# A nanobody against a DUF1499 domain-containing protein

The binder, a nanobody, covers a patch of a Planctomycetia DUF1499 domain-containing protein where two helices meet neighbouring loops and strands. Methionine, leucine and other nonpolar side chains lie there among arginines and a lysine. All structures and binding effects described here are computed, and none is measured.

Target sequence: MNTLLASCPDKPNCVSSQATRAEQAMPPLHFSGDHPQALEAVVTLLSSMPRVKLVERQANSLHFTFTSLVLRFVDDVEFAIAPDTQLLHFRSASRLGYSDLGANRKRMTMLCEQLCQQGIFTLAPAPQTS

Starting nanobody: QVQLQESGGGLVQAGGSLRLSCAASGTIFAVQAMGWYRQAPGKQREWVAGIDYDGETAYADFVKGRFTISRDNAKNTVFLQMNSLKPEDTAVYYCNRLGETAGDGAGPWGKGTQVTVSS

Co-folded model of the target and the binder:
């Protein structure tokens, strides 16, 4: 049984495809193919990145840590596929502090763009803000 | 395969400026952290500056304030603006992806670009 991702705390240092607040929300990715193929594409991309470690892999979820260059802050980046869906959900959050100066959103935006360029992912419709 | 091409070096008098460029291919540049390194004759290669995929920068103590690292993801290029150059900055300059720490380059290494600062 796959667990949905934790909600964002009431801080500006978290983004999630399941968040409802505009400052935390990002659209999930839609993918073609099976769940293992989608997860493997994520592992392949992120394993090529500096200071990224895969800390846990389950049947339909992944958990990575990212460590910042200067101050070595650790951010948690998690992916999950809900049962019976073709949606890749994600959450990117800092472990410490209050503001990340947009780092989590920048990272996830860049990662989503790179995943979409690989051909099996596309942006899902964004949540309504009005 | 990752390929790196450094350029922009040359001969300059002390106090002068140079701007180095590094074109990268064979990797997804937008997700990489990039750095500049240098190696003077008879010395080990040392880290000079780094820039993360999101633009966060870091500098070695000996060059802080004189050099500025930047990147252009659309051109897969990283730059090093070097001002107030000193003869001790004479070295071959290399770019690379940062490894686990800023001081570690991921390899492979390019040919580098020679910077020579005369007194």
């Amino acid at each position: 049984m796959n667990t949905l991702l934790a909600s964002c705390p009431d801080k500006p240092n978290c983004v999630s495809s399941q968040a409802t607040r505009a400052e935390q929300a990002m659209p999930p990715l839609h993918f073609s193919g099976d769940h293992p193929q989608a997860l493997e594409a994520v592992v392949t991309l992120l394993s090529s990145m500096p200071r990224v470690k895969l800390v846990e892999r389950q049947a339909n979820s992944l958990h990575f840590t990212f460590t910042s260059l200067v101050l070595r802050f650790v951010d948690d980046v998690e992916f999950a596929i809900a049962p019976d869906t073709q949606l890749l959900h994600f959450r990117s959050a800092s472990r410490l502090g209050y503001s990340d100066l947009g780092a989590n959103r920048k990272r996830m935006t860049m990662l989503c763009e790179q995943l979409c360029q690989q051909g099996i992912f596309t942006l899902a419709p964004a949540p309504q803000t009005s | 395969q990752v390929q790196l091409q450094e350029s922009g070096g040359g001969l300059v008098q002390a106090g002068g400026s140079l701007r180095l460029s590094c074109a990268a291919s064979g990797t997804i540049f937008a997700v990489q952290a990039m750095g500049w390194y240098r190696q003077a004759p008879g010395k080990q290669r040392e880290w000079v500056a780094g820039i993360d995929y999101d633009g966060e920068t870091a500098y070695a103590d000996f060059v802080k304030g004189r050099f500025t690292i930047s990147r252009d993801n659309a051109k897969n290029t990283v730059f090093l603006q070097m001002n107030s150059l000193k003869p001790e900055d004479t070295a071959v300059y290399y770019c690379n992806r940062l490894g686990e720490t800023a001081g570690d380059g991921a390899g492979p290494w390019g040919k580098g670009t020679q910077v020579t600062v005369s007194s």

Numbering is sequential along each chain, not by an antibody scheme. Each step modifies the parent sequence, the best design so far, and is compared with it. Substituted residues belong to the binder, and the residues they contact belong to the target.

## CDR2 and its neighbours

The first step combines Asp54Tyr and Glu100Asp. Asp54 has a backbone hydrogen bond with target Lys106, while Glu100 grazes Arg51 and Arg72. The predicted effect on binding is a large reduction. No reliable pose emerges, but removing one acid and shortening another may suit this basic surface poorly.

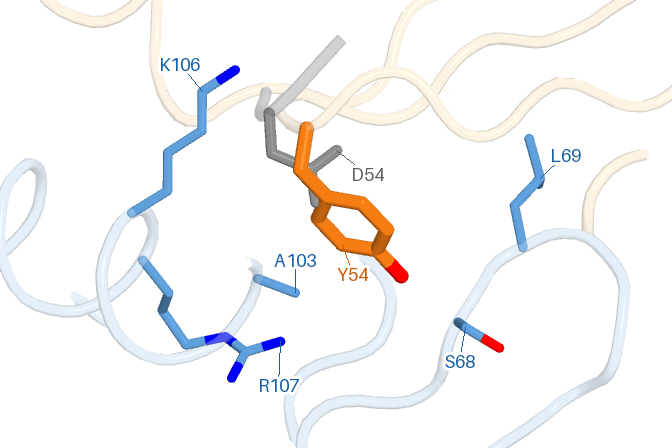
Asp54Tyr near target Lys106 and Arg107, with the old side chain gray, the new one orange and target residues blue. Only one of the repeated predictions is pictured each time, with dashes for its possible hydrogen bonds; a bond that most other predictions lack is treated as absent in the text.

Next come Ile51Gln, Tyr53Phe and Leu98Val. Ile51 brushes target Leu69, and Leu98 rests against it. Tyr53 packs against Met49, Phe66, Arg107 and Met110 and hydrogen-bonds to Arg107. With these in place, the binder is predicted to underperform the parent. Its placement is uncertain, though phenylalanine lacks the hydroxyl that probably makes that bond.

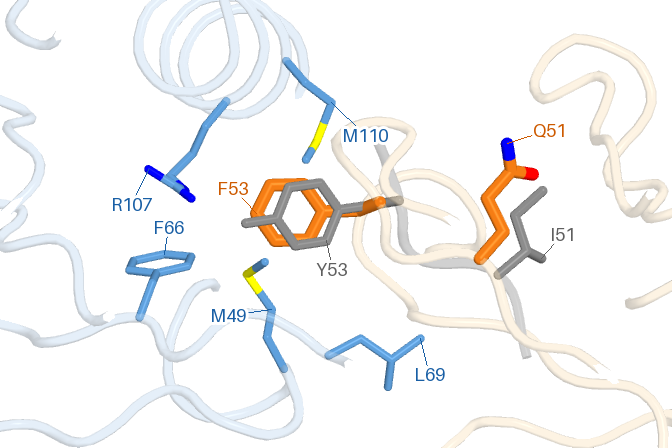
Tyr53Phe and Ile51Gln with target Phe66, Leu69 and Arg107.

Ala33Val enlarges a residue lying against target Pro50, and Tyr53Lys replaces the ring beside Arg107. If you make both, predicted binding drops sharply. The contacts are unresolved, but lysine would bring positive charge close to an arginine.

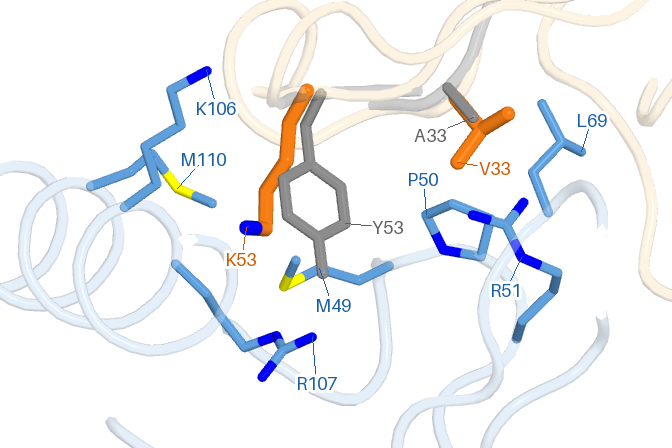
Tyr53Lys and Ala33Val laid onto the parent's pose, near target Pro50 and Arg107.

## CDR1 and the edges of the patch

Val31Ile and Ala33Ser alter residues that contact target Met49 and Met110, and Pro50, respectively. The variant shows reduced binding in the model. It has no dependable pose, so either the isoleucine's shape or the serine's polarity could be responsible.

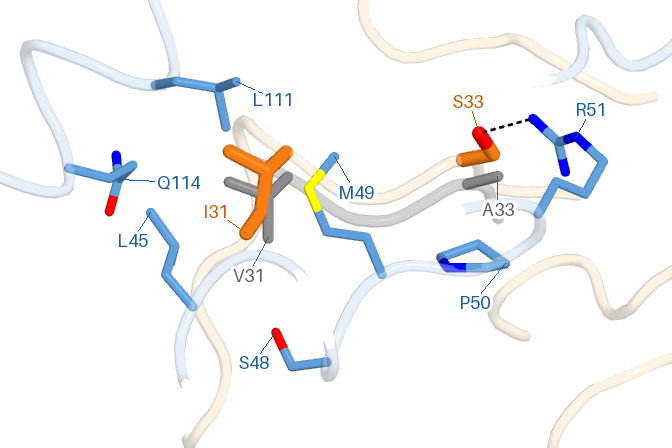
Val31Ile and Ala33Ser with target Leu45, Met49 and Pro50.

Ala30Trp, Ile51Asn and Glu100Phe change light contacts: Ala30 with target Met110 and Gln114, Ile51 with Leu69, and Glu100 with Arg51 and Arg72. Following these substitutions, the modelled complex is much less stable. Its geometry is unclear, and the two large rings may be hard to accommodate.

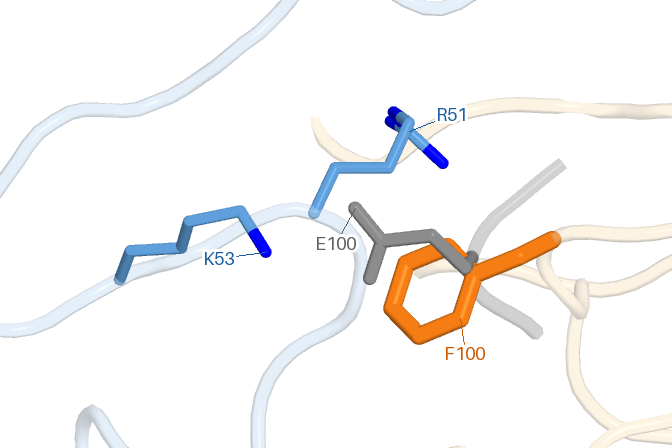
Glu100Phe laid onto the parent's pose, near target Arg51 and Lys53.

## Around the target's Leu69 loop

Glu56Leu replaces a residue that lies against target Val70 and hydrogen-bonds to its backbone, while Glu100Val removes the acid near Arg51 and Arg72. The computed effect is a steep loss of binding. No pose is trustworthy, but neither new side chain can hydrogen-bond or complement a positive charge.

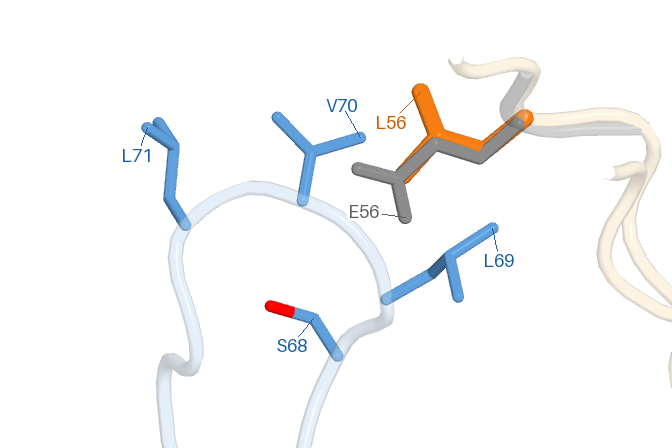
Glu56Leu laid onto the parent's pose, beside target Leu69, Val70 and Leu71.

Glu56Asp shortens the same Val70 contact, and Ala30Pro changes the residue skimming target Met110 and Gln114. With both in place, the binder is expected to fall far short of the parent. The model cannot place it firmly. Aspartate may not reach the target backbone, or proline may distort CDR1.

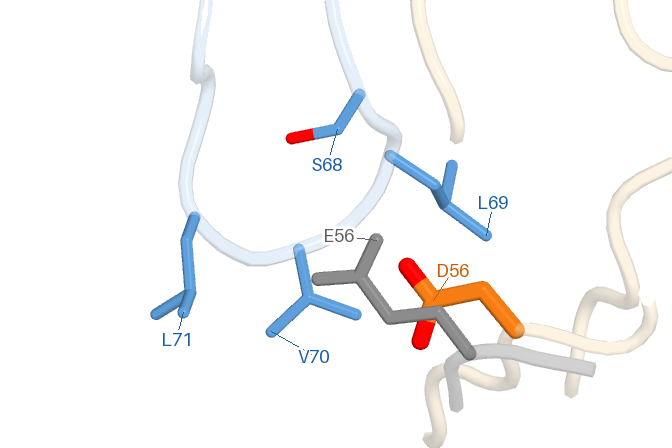
Glu56Asp beside target Leu69, Val70 and Leu71.

## The target's Pro50 and Arg51

Ile28Lys and Ala33Glu add charges where Ile28 grazes target Leu45 and Gln114 and Ala33 meets Pro50. If you make them, predicted binding goes down a long way. The interface is unresolved, but partly burying either charge could be costly.

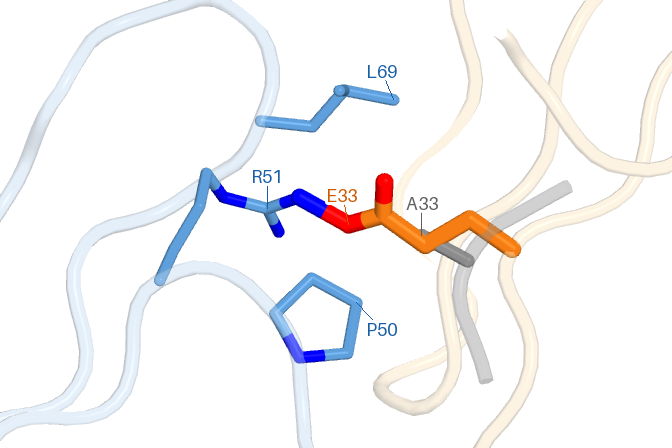
Ala33Glu near target Pro50, Arg51 and Leu69.

The next step joins Gly50Asn, Asp52Asn and Ala102Ser. Binder Gly50 has no steady contact, Asp52 forms a salt bridge with target Arg51, and both Asp52 and Ala102 touch Leu69. The variant shows greatly reduced predicted binding. Without a firm pose, the lost charge pair is only one plausible cause.

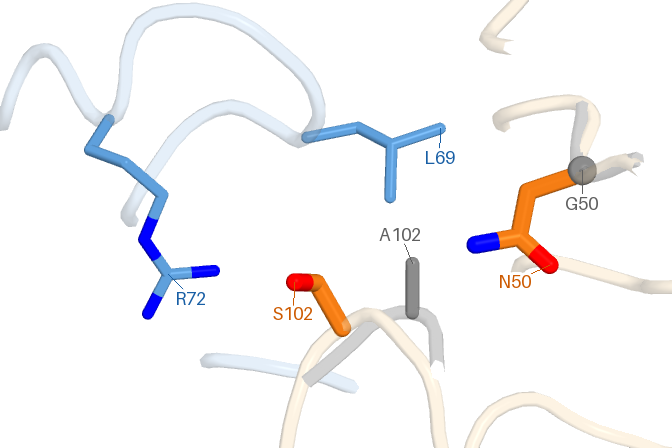
Ala102Ser and Gly50Asn laid onto the parent's pose, with target Leu69 and Arg72.

Ala33Phe puts a ring at the Pro50 contact, and Thr57Val changes a residue brushing target Val70. Following these, the computed complex is far less stable and has no clear arrangement. Every variant at binder position 33 loses ground, hinting that alanine fits best, although none changes that position alone.

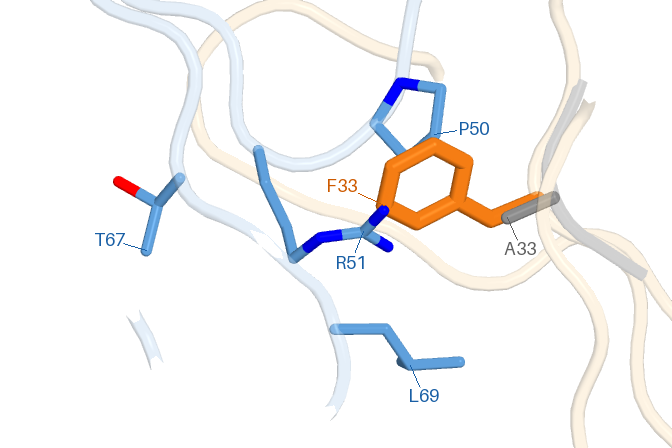
Ala33Phe laid onto the parent's pose, near target Pro50, Arg51 and Leu69.

## The site around the target's Phe66 and Arg107

Tyr53Phe, Glu56Ile and Leu98Phe alter contacts with target Arg107, Val70 and Leu69, respectively. The predicted effect is a large reduction in binding. The pose is doubtful, but two side chains lose their hydrogen-bonding groups together.

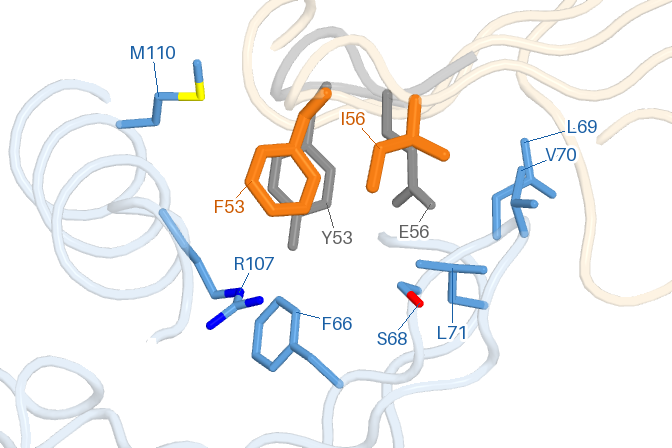
Tyr53Phe and Glu56Ile with target Phe66, Val70 and Arg107.

Asp52Asn, Tyr53Leu and Glu100Ile replace the partner of target Arg51, the ring against Phe66 and Arg107, and the acid near Arg72. With these in place, the modelled binder badly underperforms the parent. No credible pose separates the likely costs of losing two negative charges and a ring.

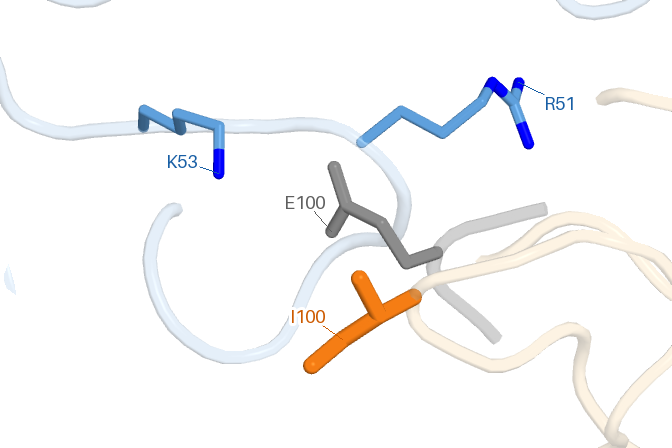
Glu100Ile laid onto the parent's pose, near target Arg51 and Lys53.

Tyr53Phe returns with Ala58Ser, at a residue that only skims target Val70. If you make this pair, expected binding goes down. The pose is again uncertain. Because the companion change is modest, this is the best hint that the tyrosine's hydroxyl matters to the Arg107 contact, though it does not isolate it.

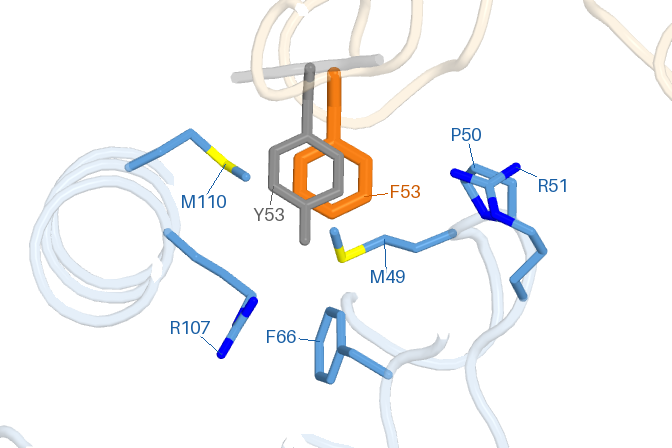
Tyr53Phe among target Met49, Phe66, Arg107 and Met110.

Ile28Val trims a light contact with target Leu45 and Gln114, while Tyr53Val removes the ring from among Met49, Phe66, Arg107 and Met110. The variant shows much weaker binding in the prediction. Its contacts are unresolved, but valine is probably too short to span that site.

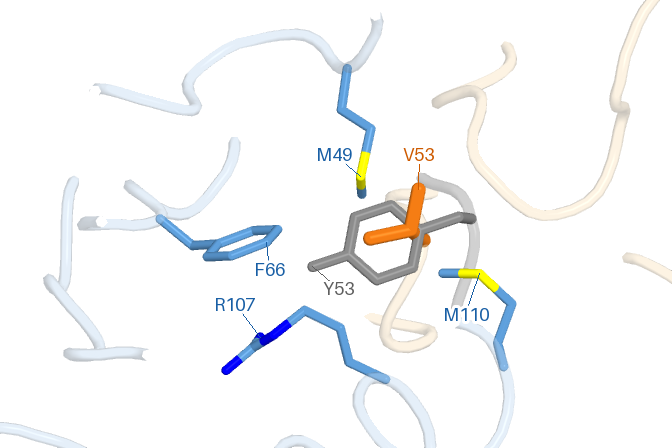
Tyr53Val among target Met49, Phe66, Arg107 and Met110.

## CDR3 and the flanking helices

Ala102Val enlarges a residue resting on target Leu69, and Ala106Leu changes one with no steady contact. Following these, the modelled complex is more stable, and the variant becomes the parent sequence. Val102 stays on Leu69 and may cover it more fully, while Leu106 remains out of steady contact, though an indirect contribution is possible. Binder Tyr53 gains contact with target Pro50, and binder Gln32 loses its hydrogen bond to the target's Ser48 backbone.

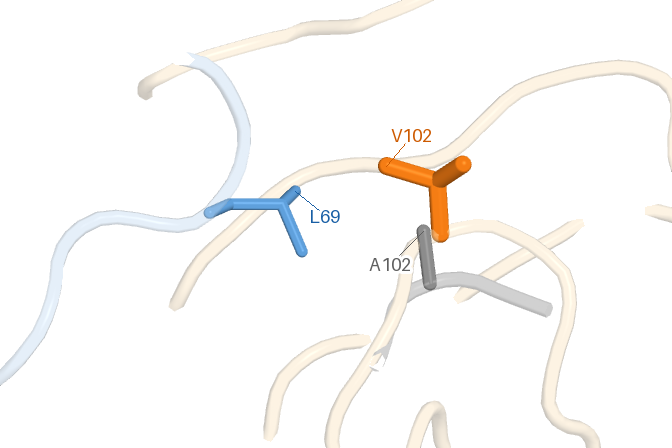
Ala102Val beside target Leu69.

Val31Leu, Gln32Phe and Gly105Asp follow. Val31 lies against target Met49 and Met110, Gln32 now only grazes Ser48 and Pro50, and Gly105 has no lasting contact. The predicted effect is an improvement, and all three carry forward. Leu31 keeps both methionines and reaches Leu45, Phe32 packs against Ser48 and Pro50, and Asp105 makes no steady contact.

Broader nonpolar packing is a likely reason, with the credit unassigned. Leucine may reach where the isoleucine tried earlier could not, though that variant also carried Ala33Ser. Meanwhile, binder Tyr53 leaves Pro50 and regains its packing and hydrogen bond with Arg107, and binder Glu56 loses packing against Leu69.

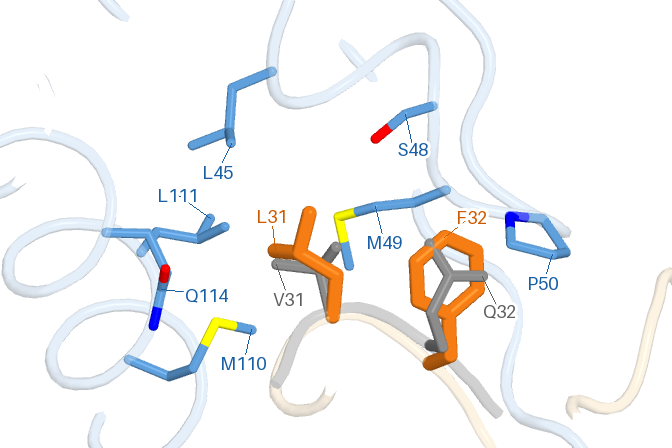
Val31Leu and Gln32Phe with target Leu45, Ser48, Met49, Pro50 and Met110.

Gly55Glu and Asp104Glu change two residues without steady target contacts. With both in place, the binder is predicted to outperform the parent, and both are kept. Glu55 brushes target Lys106, Glu104 still has no steady partner, and binder Leu98 loses its packing on Leu69. Attraction to the lysine may help, but these contacts explain little of the gain.

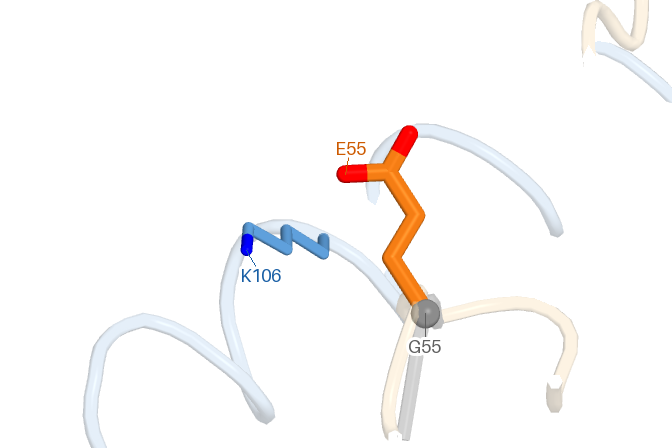
Gly55Glu near target Lys106.

## The whole interface

The best design carries Val31Leu, Gln32Phe, Gly55Glu, Ala102Val, Asp104Glu, Gly105Asp and Ala106Leu. It is predicted to bind far better than the starting nanobody, with a confidently modelled interface.

Final sequence: QVQLQESGGGLVQAGGSLRLSCAASGTIFALFAMGWYRQAPGKQREWVAGIDYDEETAYADFVKGRFTISRDNAKNTVFLQMNSLKPEDTAVYYCNRLGETVGEDLGPWGKGTQVTVSS

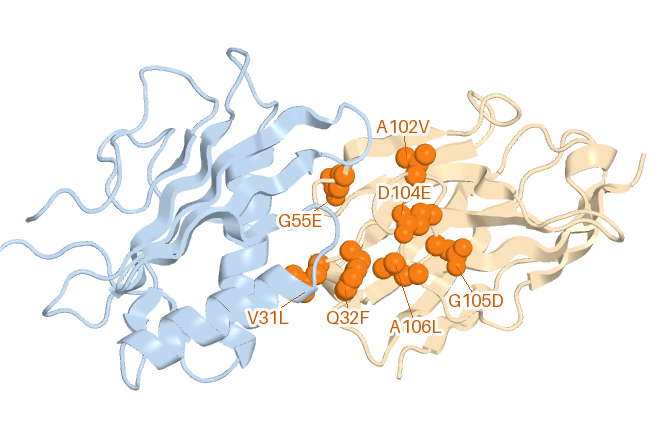
The final complex, with the target pale blue, the binder pale orange and side chains that differ from the start as orange spheres.

The predictions favor a tyrosine at binder position 53, packed among target Met49, Phe66, Arg107 and Met110 and hydrogen-bonded to Arg107. Around it they favor nonpolar side chains: Leu31 against target Leu45 and both methionines, Phe32 on Pro50, and Val102 on Leu69. Binder Ile28, Ala30 and Ala58 add packing on target Gln114, Met110 and Val70, respectively.

Acids suit the polar contacts. Binder Asp52 pairs with target Arg51, Glu100 forms a salt bridge and a backbone hydrogen bond with Arg72, and Asp54 and Glu55 lie by Lys106. Binder Glu56 hydrogen-bonds to the target backbone from Leu69 to Leu71.

The predictions argue against replacing Tyr53, removing the acids at binder positions 52, 54, 56 and 100, shortening either of those glutamates, or putting bulk or polarity at position 33. Each caution rests on combined substitutions, so it is firmer for the pattern than for any single residue.